# Nanobody variants against a KTSC domain-containing protein

The target is a KTSC domain-containing protein from Comamonadaceae.

Target sequence: MPRQFTAPAALSDKPYVAIQAINVESNQVATIGYDAATKTLALTFTRGPGHVYHYPNVEPELHAEFMAAESKGKFFGEHIKPLPFDKFPARTNATTRSGGEATA

Starting nanobody, numbered sequentially like the target: EVQLLESGGGEVQPGGSLRLSCAASGFTVSRVAMSWYRQAPGKQREWVSVITSLGTIAYAESVKGRFTISRDNAKNTLYLQMSSLRAEDTAVYYCARHELDEGPELTYSWGQGTLVTVKP

Predicted starting complex, target first:
Amino acid sequence: MPRQFTAPAALSDKPYVAIQAINVESNQVATIGYDAATKTLALTFTRGPGHVYHYPNVEPELHAEFMAAESKGKFFGEHIKPLPFDKFPARTNATTRSGGEATA
Amino acid sequence: EVQLLESGGGEVQPGGSLRLSCAASGFTVSRVAMSWYRQAPGKQREWVSVITSLGTIAYAESVKGRFTISRDNAKNTLYLQMSSLRAEDTAVYYCARHELDEGPELTYSWGQGTLVTVKP
């Protein structure tokens, strides 16, 4: 059997630049945002400490497929999760958000 | 049973080339994301490259332009073509299958690794 190895990513040292996100219907993915100018996908998740994940160099076509997916969680796991990311603290960071859309 | 068997490592001179292979069984390589990682002595394992089931490819900045990830679906095999090798590329290279589990962070099935040594 291959050994399973999992290492949590360290928080990024890069400056945080907020990306506007919306709430989505998913048991796993809480919010999805995308900045077309920088080709950066921003995600948060329904479980865990609320870290913000930025996936740079996500082409608009991949973002569009993600938004159209029947299951955001399955699409994330198969197609986005493997890609490199920068992880940022869950911050109220009053300059970057006021919450997503009204969701349940 | 999932198995990953890396091969193709060896000693090369700086500027040389090697092709690493990862023969997979127990799953179809084209239906999951596959990665290469490497670990130099005394260092943490570092990500090298990924190819997703949709064919999206990414590389670590340190290998961009020198390494090429690919797969051969008929042989159920992942490859890493390495060229312009440098001393800092010396490491054990691991093939990894991304697990389809919940959560934002990666879980892998790993192979045993293949050693690449770049010598002057």
């Amino acid at each position: 059997m291959p050994r399973q190895f999992t290492a949590p990513a360290a928080l990024s040292d890069k400056p945080y630049v907020a990306i506007q996100a919306i709430n989505v219907e998913s048991n796993q993915v809480a919010t999805i945002g995308y900045d077309a100018a920088t080709k950066t996908l921003a995600l948060t998740f329904t479980r865990g400490p609320g870290h913000v994940y930025h996936y740079p160099n996500v082409e608009p076509e991949l973002h569009a497929e993600f938004m159209a997916a029947e299951s955001k969680g399955k699409f994330f796991g198969e197609h986005i999760k493997p890609l490199p990311f920068d992880k940022f603290p869950a911050r109220t960071n009053a300059t970057t958000r006021s919450g997503g859309e009204a969701t349940a | 049973e999932v198995q990953l068997l890396e091969s193709g490592g060896g000693e090369v001179q700086p500027g040389g080339s090697l092709r690493l292979s990862c023969a997979a069984s127990g799953f179809t390589v084209s239906r999951v994301a596959m990665s290469w990682y490497r670990q130099a002595p005394g260092k943490q394992r570092e990500w090298v490259s990924v190819i997703t089931s949709l064919g999206t490819i990414a590389y670590a900045e340190s290998v961009k332009g020198r390494f090429t990830i690919s797969r051969d679906n008929a042989k159920n095999t992942l490859y890493l073509q390495m060229s312009s090798l440098r001393a800092e590329d010396t490491a054990v290279y691991y093939c990894a299958r991304h697990e389809l589990d919940e959560g934002p962070e990666l879980t892998y099935s790993w192979g045993q690794g293949t050693l690449v040594t770049v010598k002057p």

All structures and binding effects described here are computed predictions, not measurements.

## G103→Y and L106→Y

The model says G103→Y with L106→Y weakens the interface relative to the starting design, which is the first baseline. In the binder's CDR3, the G103 backbone hydrogen-bonds to target K81, and L106 rests against target K81 and P82. The variant cannot be placed reliably. Aromatic rings may crowd this part of the loop, though neither substitution is isolated. Both are dropped.

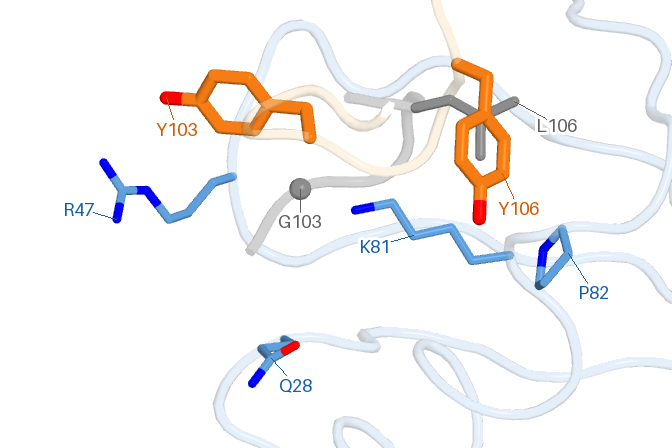
G103→Y and L106→Y near target Q28, R47, K81 and P82, with old side chains gray, new ones orange and target residues blue. Here and below, any dashes link polar atoms that lie close in one sampled model; some don't hold up in repeat predictions, and the text doesn't count them.

## T107→A and Y108→R

Following T107→A and Y108→R, the target is expected to be bound less well than by the baseline. Binder T107 only grazes target Q4, and Y108 brushes target R3, Q4 and T6. These light contacts do not explain the loss, and the variant's binding geometry is uncertain. Repulsion between the new arginine and target R3 is one possibility. The baseline stands.

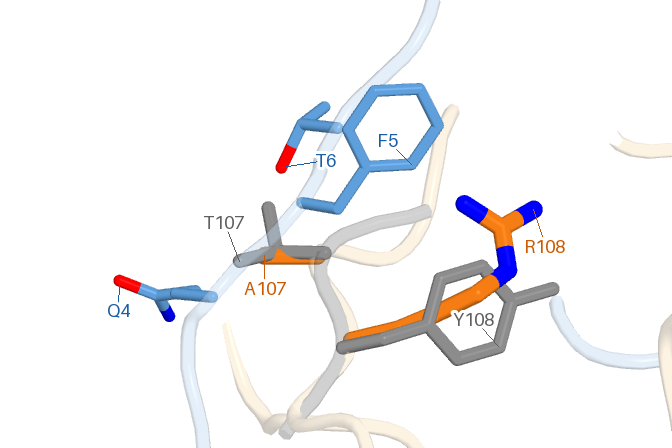
T107→A and Y108→R laid onto the baseline pose, beside target Q4, F5 and T6.

## L100→R and E102→D

The L100→R, E102→D variant gives a predicted affinity loss and is set aside. In the baseline, binder L100 lies against target E78, and E102 forms a salt bridge with target R47. Aspartate keeps the charge but has less reach, which might strain that bridge. No dependable pose emerges to check this.

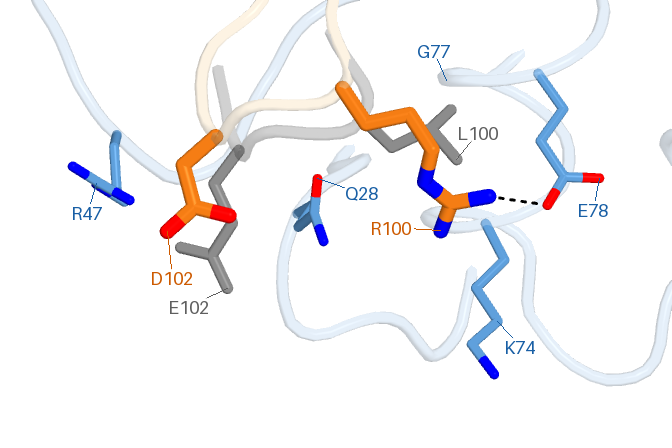
L100→R and E102→D with target Q28, R47, K74, G77 and E78.

## D101→V and T107→N

Predicted binding, given D101→V and T107→N, rises sharply. Binder V101 keeps the backbone hydrogen bond to target K81 but gives up the aspartate's salt bridge. N107 settles against target F5, whereas threonine only skimmed target Q4. Elsewhere, binder L100 and E105 lose their packing against target E78 and Y53, respectively.

The F5 contact is a plausible source of the gain, although the substitutions are not tested apart. Both enter the new baseline.

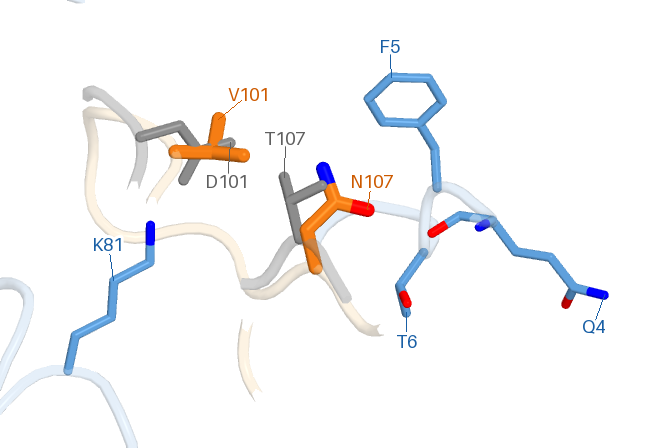
D101→V and T107→N with target Q4, F5, T6 and K81.

## L54→E and P104→I

The model says L54→E with P104→I greatly weakens the interface. In the baseline, binder L54 in CDR2 contacts target H79, and P104 sits against the aromatic rings of target F45 and Y53. The variant has no trustworthy placement. Losing proline's backbone constraint could be costly, as could putting a charge at a leucine contact. Neither substitution is kept.

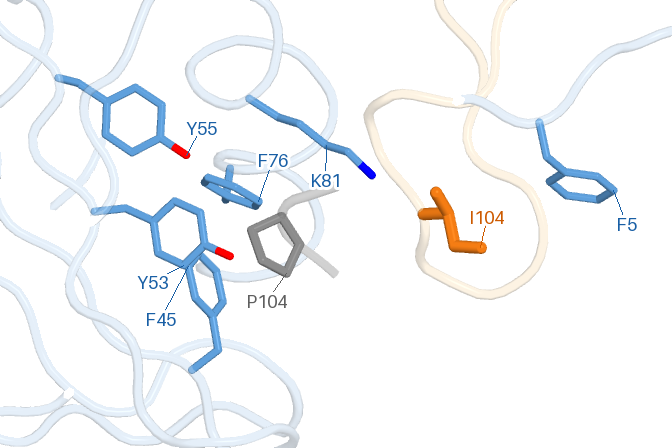
P104→I laid onto the baseline pose, with target F5, F45, Y53, Y55, F76 and K81.

## V101→R and E105→I

Following V101→R and E105→I, the target is predicted to be bound far more weakly than by the baseline. Binder E105 touches target P8, forms a salt bridge with K87, and hydrogen-bonds to Y53 and the A9 backbone, while its own backbone bonds to target K81. Isoleucine retains only a glancing contact with K81. Binder R101 also loses its backbone bond to K81 and finds no stable partner.

New packing of binder R45 on target F5 and binder L100 on target E78 apparently cannot replace this polar network. The baseline stays.

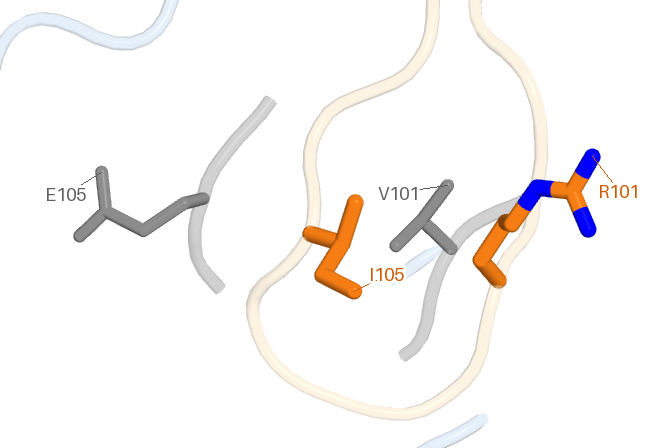
V101→R and E105→I with the old binder laid onto the new pose, where no target residue is close enough to draw.

## L100→D and G103→P

The L100→D, G103→P variant shows a large predicted affinity loss. In the baseline, binder L100 lightly touches target G77 and E78, and the G103 backbone hydrogen-bonds to target Q28 and K81. The variant's pose is unresolved, so the reasons are tentative. Aspartate may repel E78, while proline removes a backbone NH and forbids many conformations open to glycine. The pair is dropped.

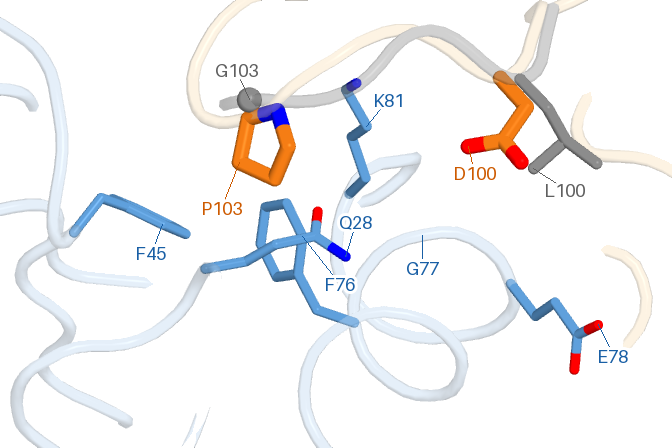
L100→D and G103→P with target Q28, F45, F76, G77, E78 and K81.

## A58→Q and Y108→M

Given A58→Q and Y108→M, computed binding to the target rises. Binder Q58 in CDR2 preserves alanine's contact with target P84, and its longer, polar side chain reaches the backbone of target N57 for a hydrogen bond. M108 only brushes target Q4, losing the backbone-to-backbone bond that Y108 made there. Binder L100 regains its packing against target E78.

The added hydrogen bond may account for the gain, but the result belongs to the pair. Both carry forward.

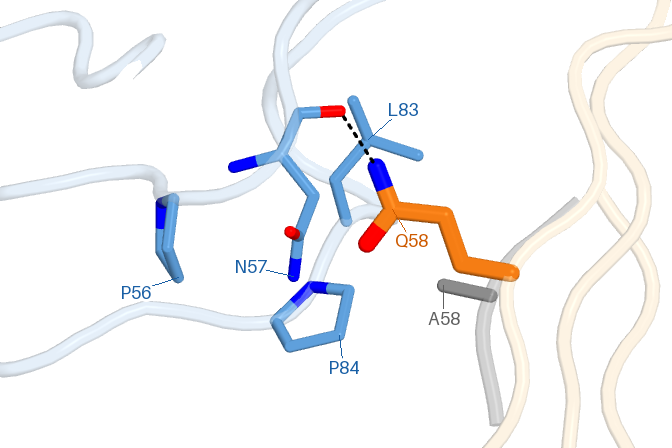
A58→Q with target P56, N57, L83 and P84.

## P104→M and N107→R

According to the model, P104→M with N107→R severely weakens the interface. Binder M104 still contacts target F45 and Y53 and also reaches F76. However, R107 only skims target F5 and T6, where asparagine packed against F5. Binder V50 loses target P82, and G103 loses its bond to target Q28.

The extra hydrophobic contact may come at the cost of the loop shape that proline supports, or the damage may lie at position 107. The baseline is unchanged.

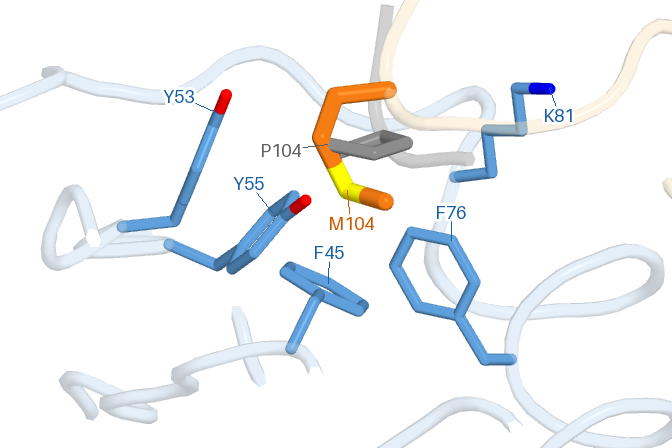
P104→M with target F45, Y53, Y55, F76 and K81.

## A33→D and E105→G

Following A33→D and E105→G, binding is expected to be much poorer than the baseline's, and no reliable pose is found. Glycine removes the binder carboxylate that engages target A9, Y53 and K87. In CDR1, aspartate puts a charge where A33 meets the nonpolar ring of target P82. Either change could be damaging, and neither is retained.

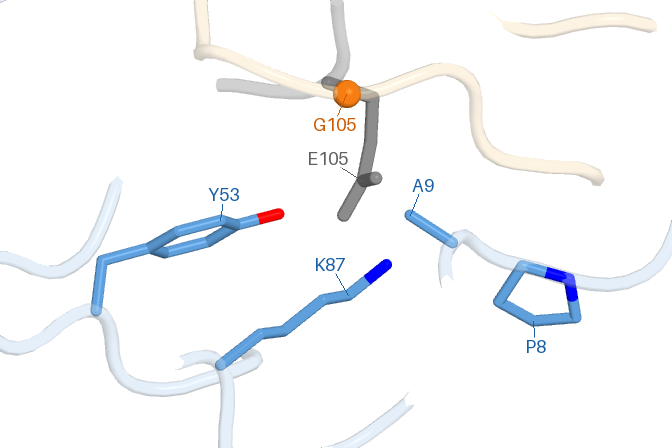
E105→G with target P8, A9, Y53 and K87.

## T56→R and E99→A

The T56→R, E99→A variant comes out with a large predicted affinity loss. Binder T56 had only marginal contact with target L62 and L83. Arginine lies against target L62 and H79, hydrogen-bonds to H79 and forms a salt bridge with E65. Meanwhile, A99 loses the glutamate's salt bridge to target R3.

The pose shifts. Binder L54 moves from target H79 to E78, V50 leaves target P82, and Q58 loses its bond to target N57. Binder W47 and K64 pick up target N57 and E59, respectively, but the new contacts seem not to repay the lost ones. The baseline holds.

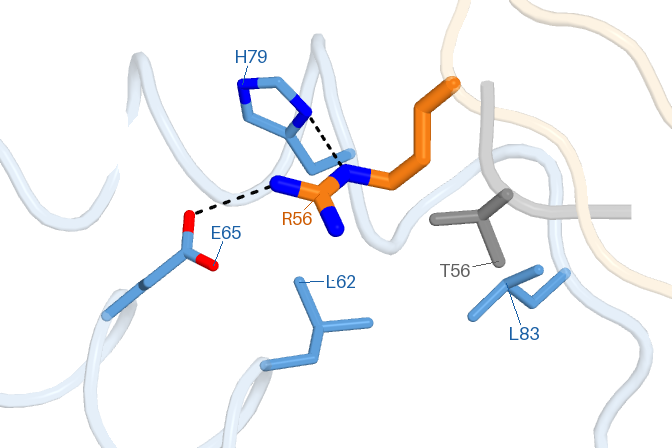
T56→R with target L62, E65, H79 and L83.

## Q58→H and L106→Y

Modelled binding drops with Q58→H and L106→Y. Binder H58 rests against target L83, giving up glutamine's contacts with target N57 and P84. Y106 keeps target K81 and adds F85.

The pose moves here too. Binder W47 gains target N57, L54 trades target H79 for E78, and V50 and L100 lose their packing. Binder K64 also approaches the like-charged target K39. That repulsion and the lost hydrogen bond may both contribute. The variant is set aside.

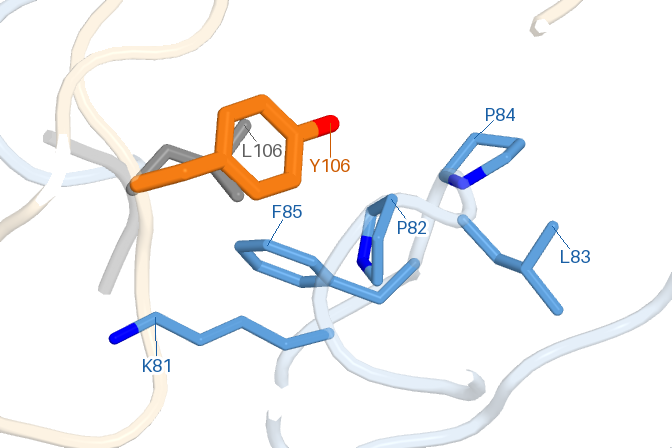
L106→Y with target K81, P82, L83, P84 and F85.

## V101→D and L106→P

The model says V101→D with L106→P strengthens the interface. Returning to aspartate at binder position 101 restores the salt bridge with target K81. P106 keeps leucine's K81 contact and adds target F85. Binder E105 also meets F85, and N107 hydrogen-bonds to the backbone of target T6. In exchange, binder V50 leaves target P82, and the backbone bonds from G103 to target Q28 and from E105 to target K81 disappear.

Proline may hold the loop in a favorable shape. The result also hints that the earlier gain with D101→V owed more to its partner, T107→N. This variant becomes the baseline.

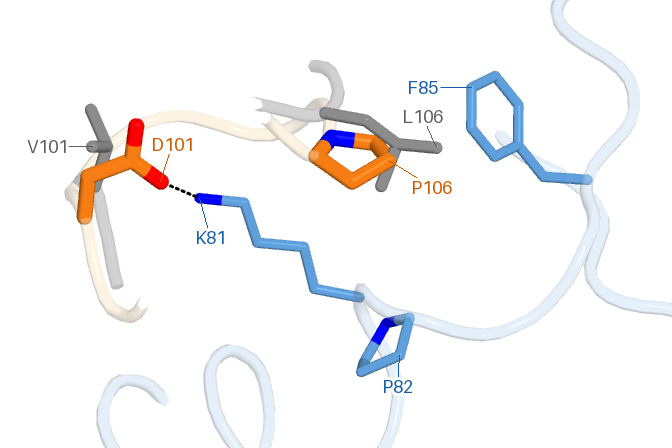
V101→D and L106→P with target K81, P82 and F85.

## L54→R and N107→L

Following L54→R and N107→L, the target is predicted to be held less tightly than by the baseline. Binder R54 keeps target H79, adds L62 and forms a salt bridge with E65. L107 contacts target F5 but loses asparagine's bond to the T6 backbone, and binder P106 slips off target K81. The CDR3 losses may outweigh the additions in CDR2. Neither substitution carries forward.

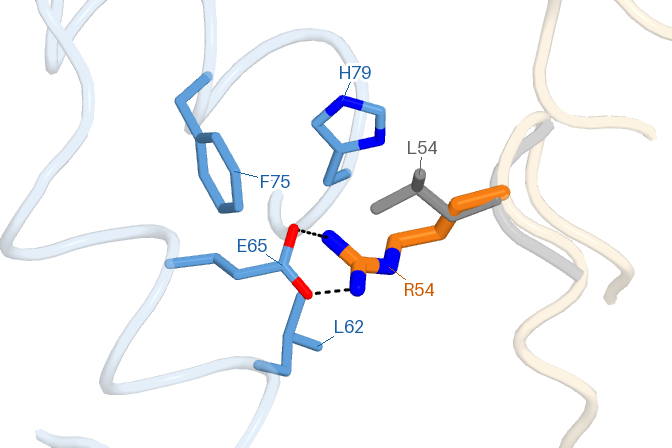
L54→R with target L62, E65, F75 and H79.

## L100→V and E102→D

The L100→V, E102→D variant is roughly at parity with the baseline in predicted affinity. The shorter V100 loses steady contact with target E78. Binder position 102 stays peripheral, grazing target K81 as glutamate and Q28 and K81 as aspartate. Binder W110 gains target Q4, while P106 loses target K81. These conservative changes appear tolerated but offer no advantage, so the baseline remains.

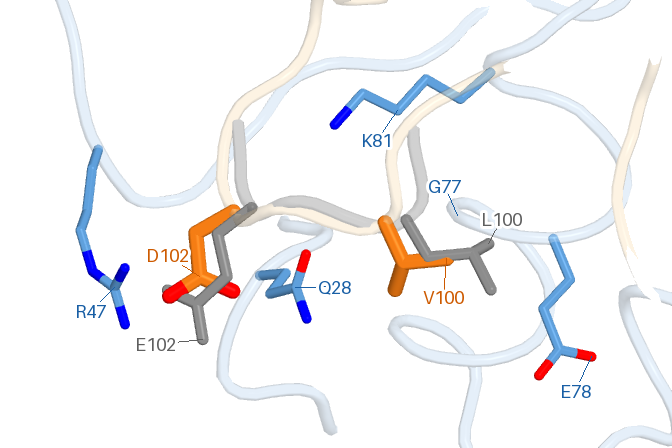
L100→V and E102→D with target Q28, R47, G77, E78 and K81.

## D101→R and G103→Y

Predicted binding, given D101→R and G103→Y, drops steeply. Binder R101 loses both the salt bridge and the backbone bond to target K81, and brings a positive charge near that lysine. Y103 lies against target Q28 and F45 but loses glycine's backbone bond to K81.

The backbones of binder L100 and E102 bond to K81 instead, and P104 reaches target F76, suggesting a rearranged loop. Binder Q58 and P106 lose target P84 and F85, respectively. The variant is dropped.

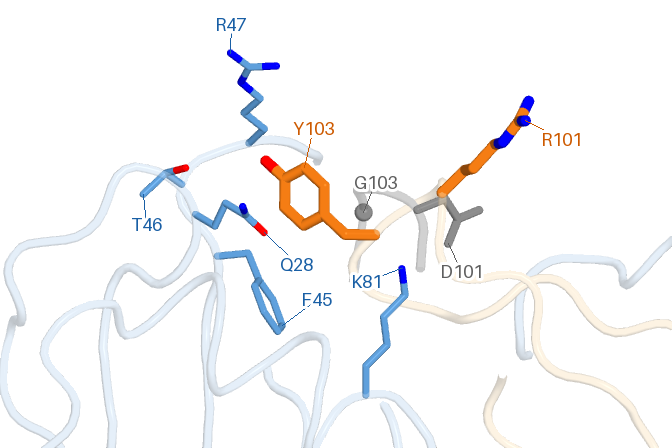
D101→R and G103→Y with target Q28, F45, T46, R47 and K81.

## H98→V and L100→T

In the model, H98→V with L100→T greatly weakens the interface. Binder V98 still touches target P82, as histidine did. T100 has no lasting contact with target E78, and binder Q58 loses target P84.

These contacts do not readily explain so large a loss, since L100→V also gave up E78 in a variant that stayed level. Histidine may help support the base of CDR3, but its role is not isolated. The baseline is kept.

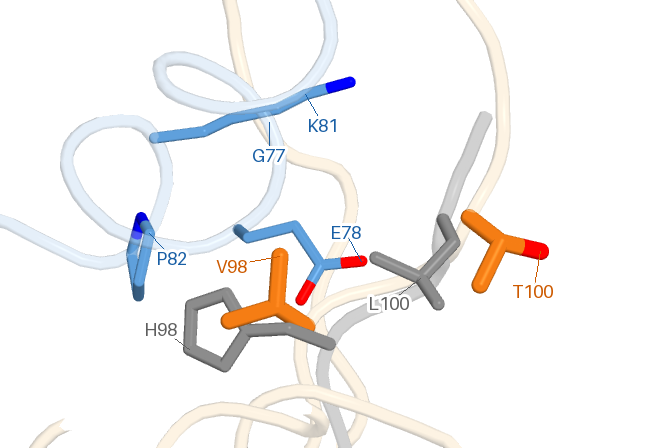
H98→V and L100→T with target G77, E78, K81 and P82.

## T52→R and N107→Q

Following T52→R and N107→Q, the target is expected to be bound far less well than by the baseline. Binder T52 sits at the edge of contact with target H79, P82 and L83, where arginine may not fit. Glutamine keeps the amide of N107 but extends it, possibly spoiling the bond to the target T6 backbone. The variant's placement is too uncertain to confirm either idea, and it is not adopted.

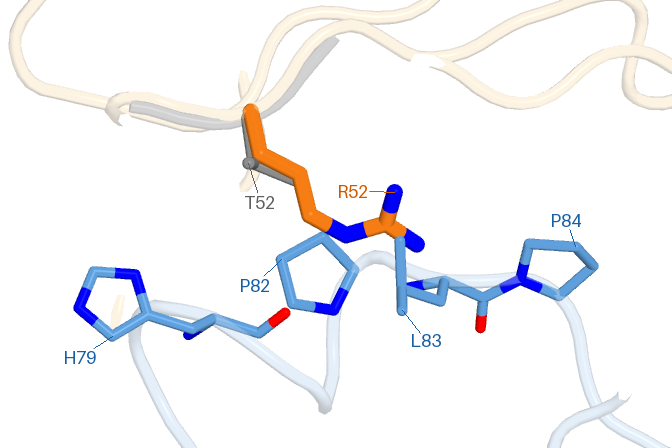
T52→R laid onto the baseline pose, with target H79, P82, L83 and P84.

## Final design

The best design in the series is the baseline established by V101→D and L106→P. It differs from the start by A58→Q, L106→P, T107→N and Y108→M, with position 101 back at its original aspartate. Its predicted binding is far better than the starting design's, and its interface is modelled with confidence.

Final sequence: EVQLLESGGGEVQPGGSLRLSCAASGFTVSRVAMSWYRQAPGKQREWVSVITSLGTIQYAESVKGRFTISRDNAKNTLYLQMSSLRAEDTAVYYCARHELDEGPEPNMSWGQGTLVTVKP

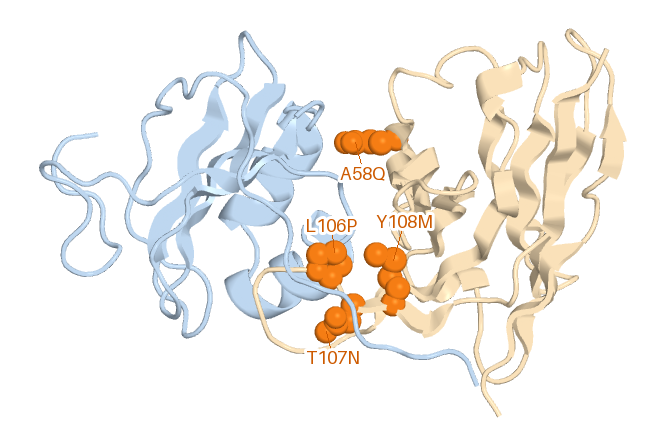
The whole final complex, with the target pale blue, the binder pale orange and side chains that differ from the start as orange spheres.

## What this target wants from a binder

The predictions favor an interface carried mainly by CDR3, although paired substitutions make each position's preference an inference. Around target K81, they favor an aspartate at binder position 101 for the salt bridge and a glycine at 103 for a backbone hydrogen bond. Valine at 101 is also workable. Glutamate at 105 suits the polar site formed by target Y53, K87 and the A9 backbone. The prolines flanking it offer compact nonpolar surfaces, P104 to target F45 and Y53, and P106 to target K81 and F85. A short amide at 107 reaches the target T6 backbone.

Supporting contacts come from binder A33 and H98 on target P82, binder W47 on target P84, and binder L54 on target H79. Glutamine at 58 combines packing on target P84 with a bond to the target N57 backbone. Binder positions 100 and 102 tolerate a conservative change to valine and aspartate.

The predictions disfavor variants that remove binder E105, replace G103 or P104, put arginine at 101, or introduce charge at 33, 52 or 100. Added contacts alone are a poor guide: arginine at binder position 54 or 56 reaches target E65, yet both variants lose established contacts and are predicted to bind less well.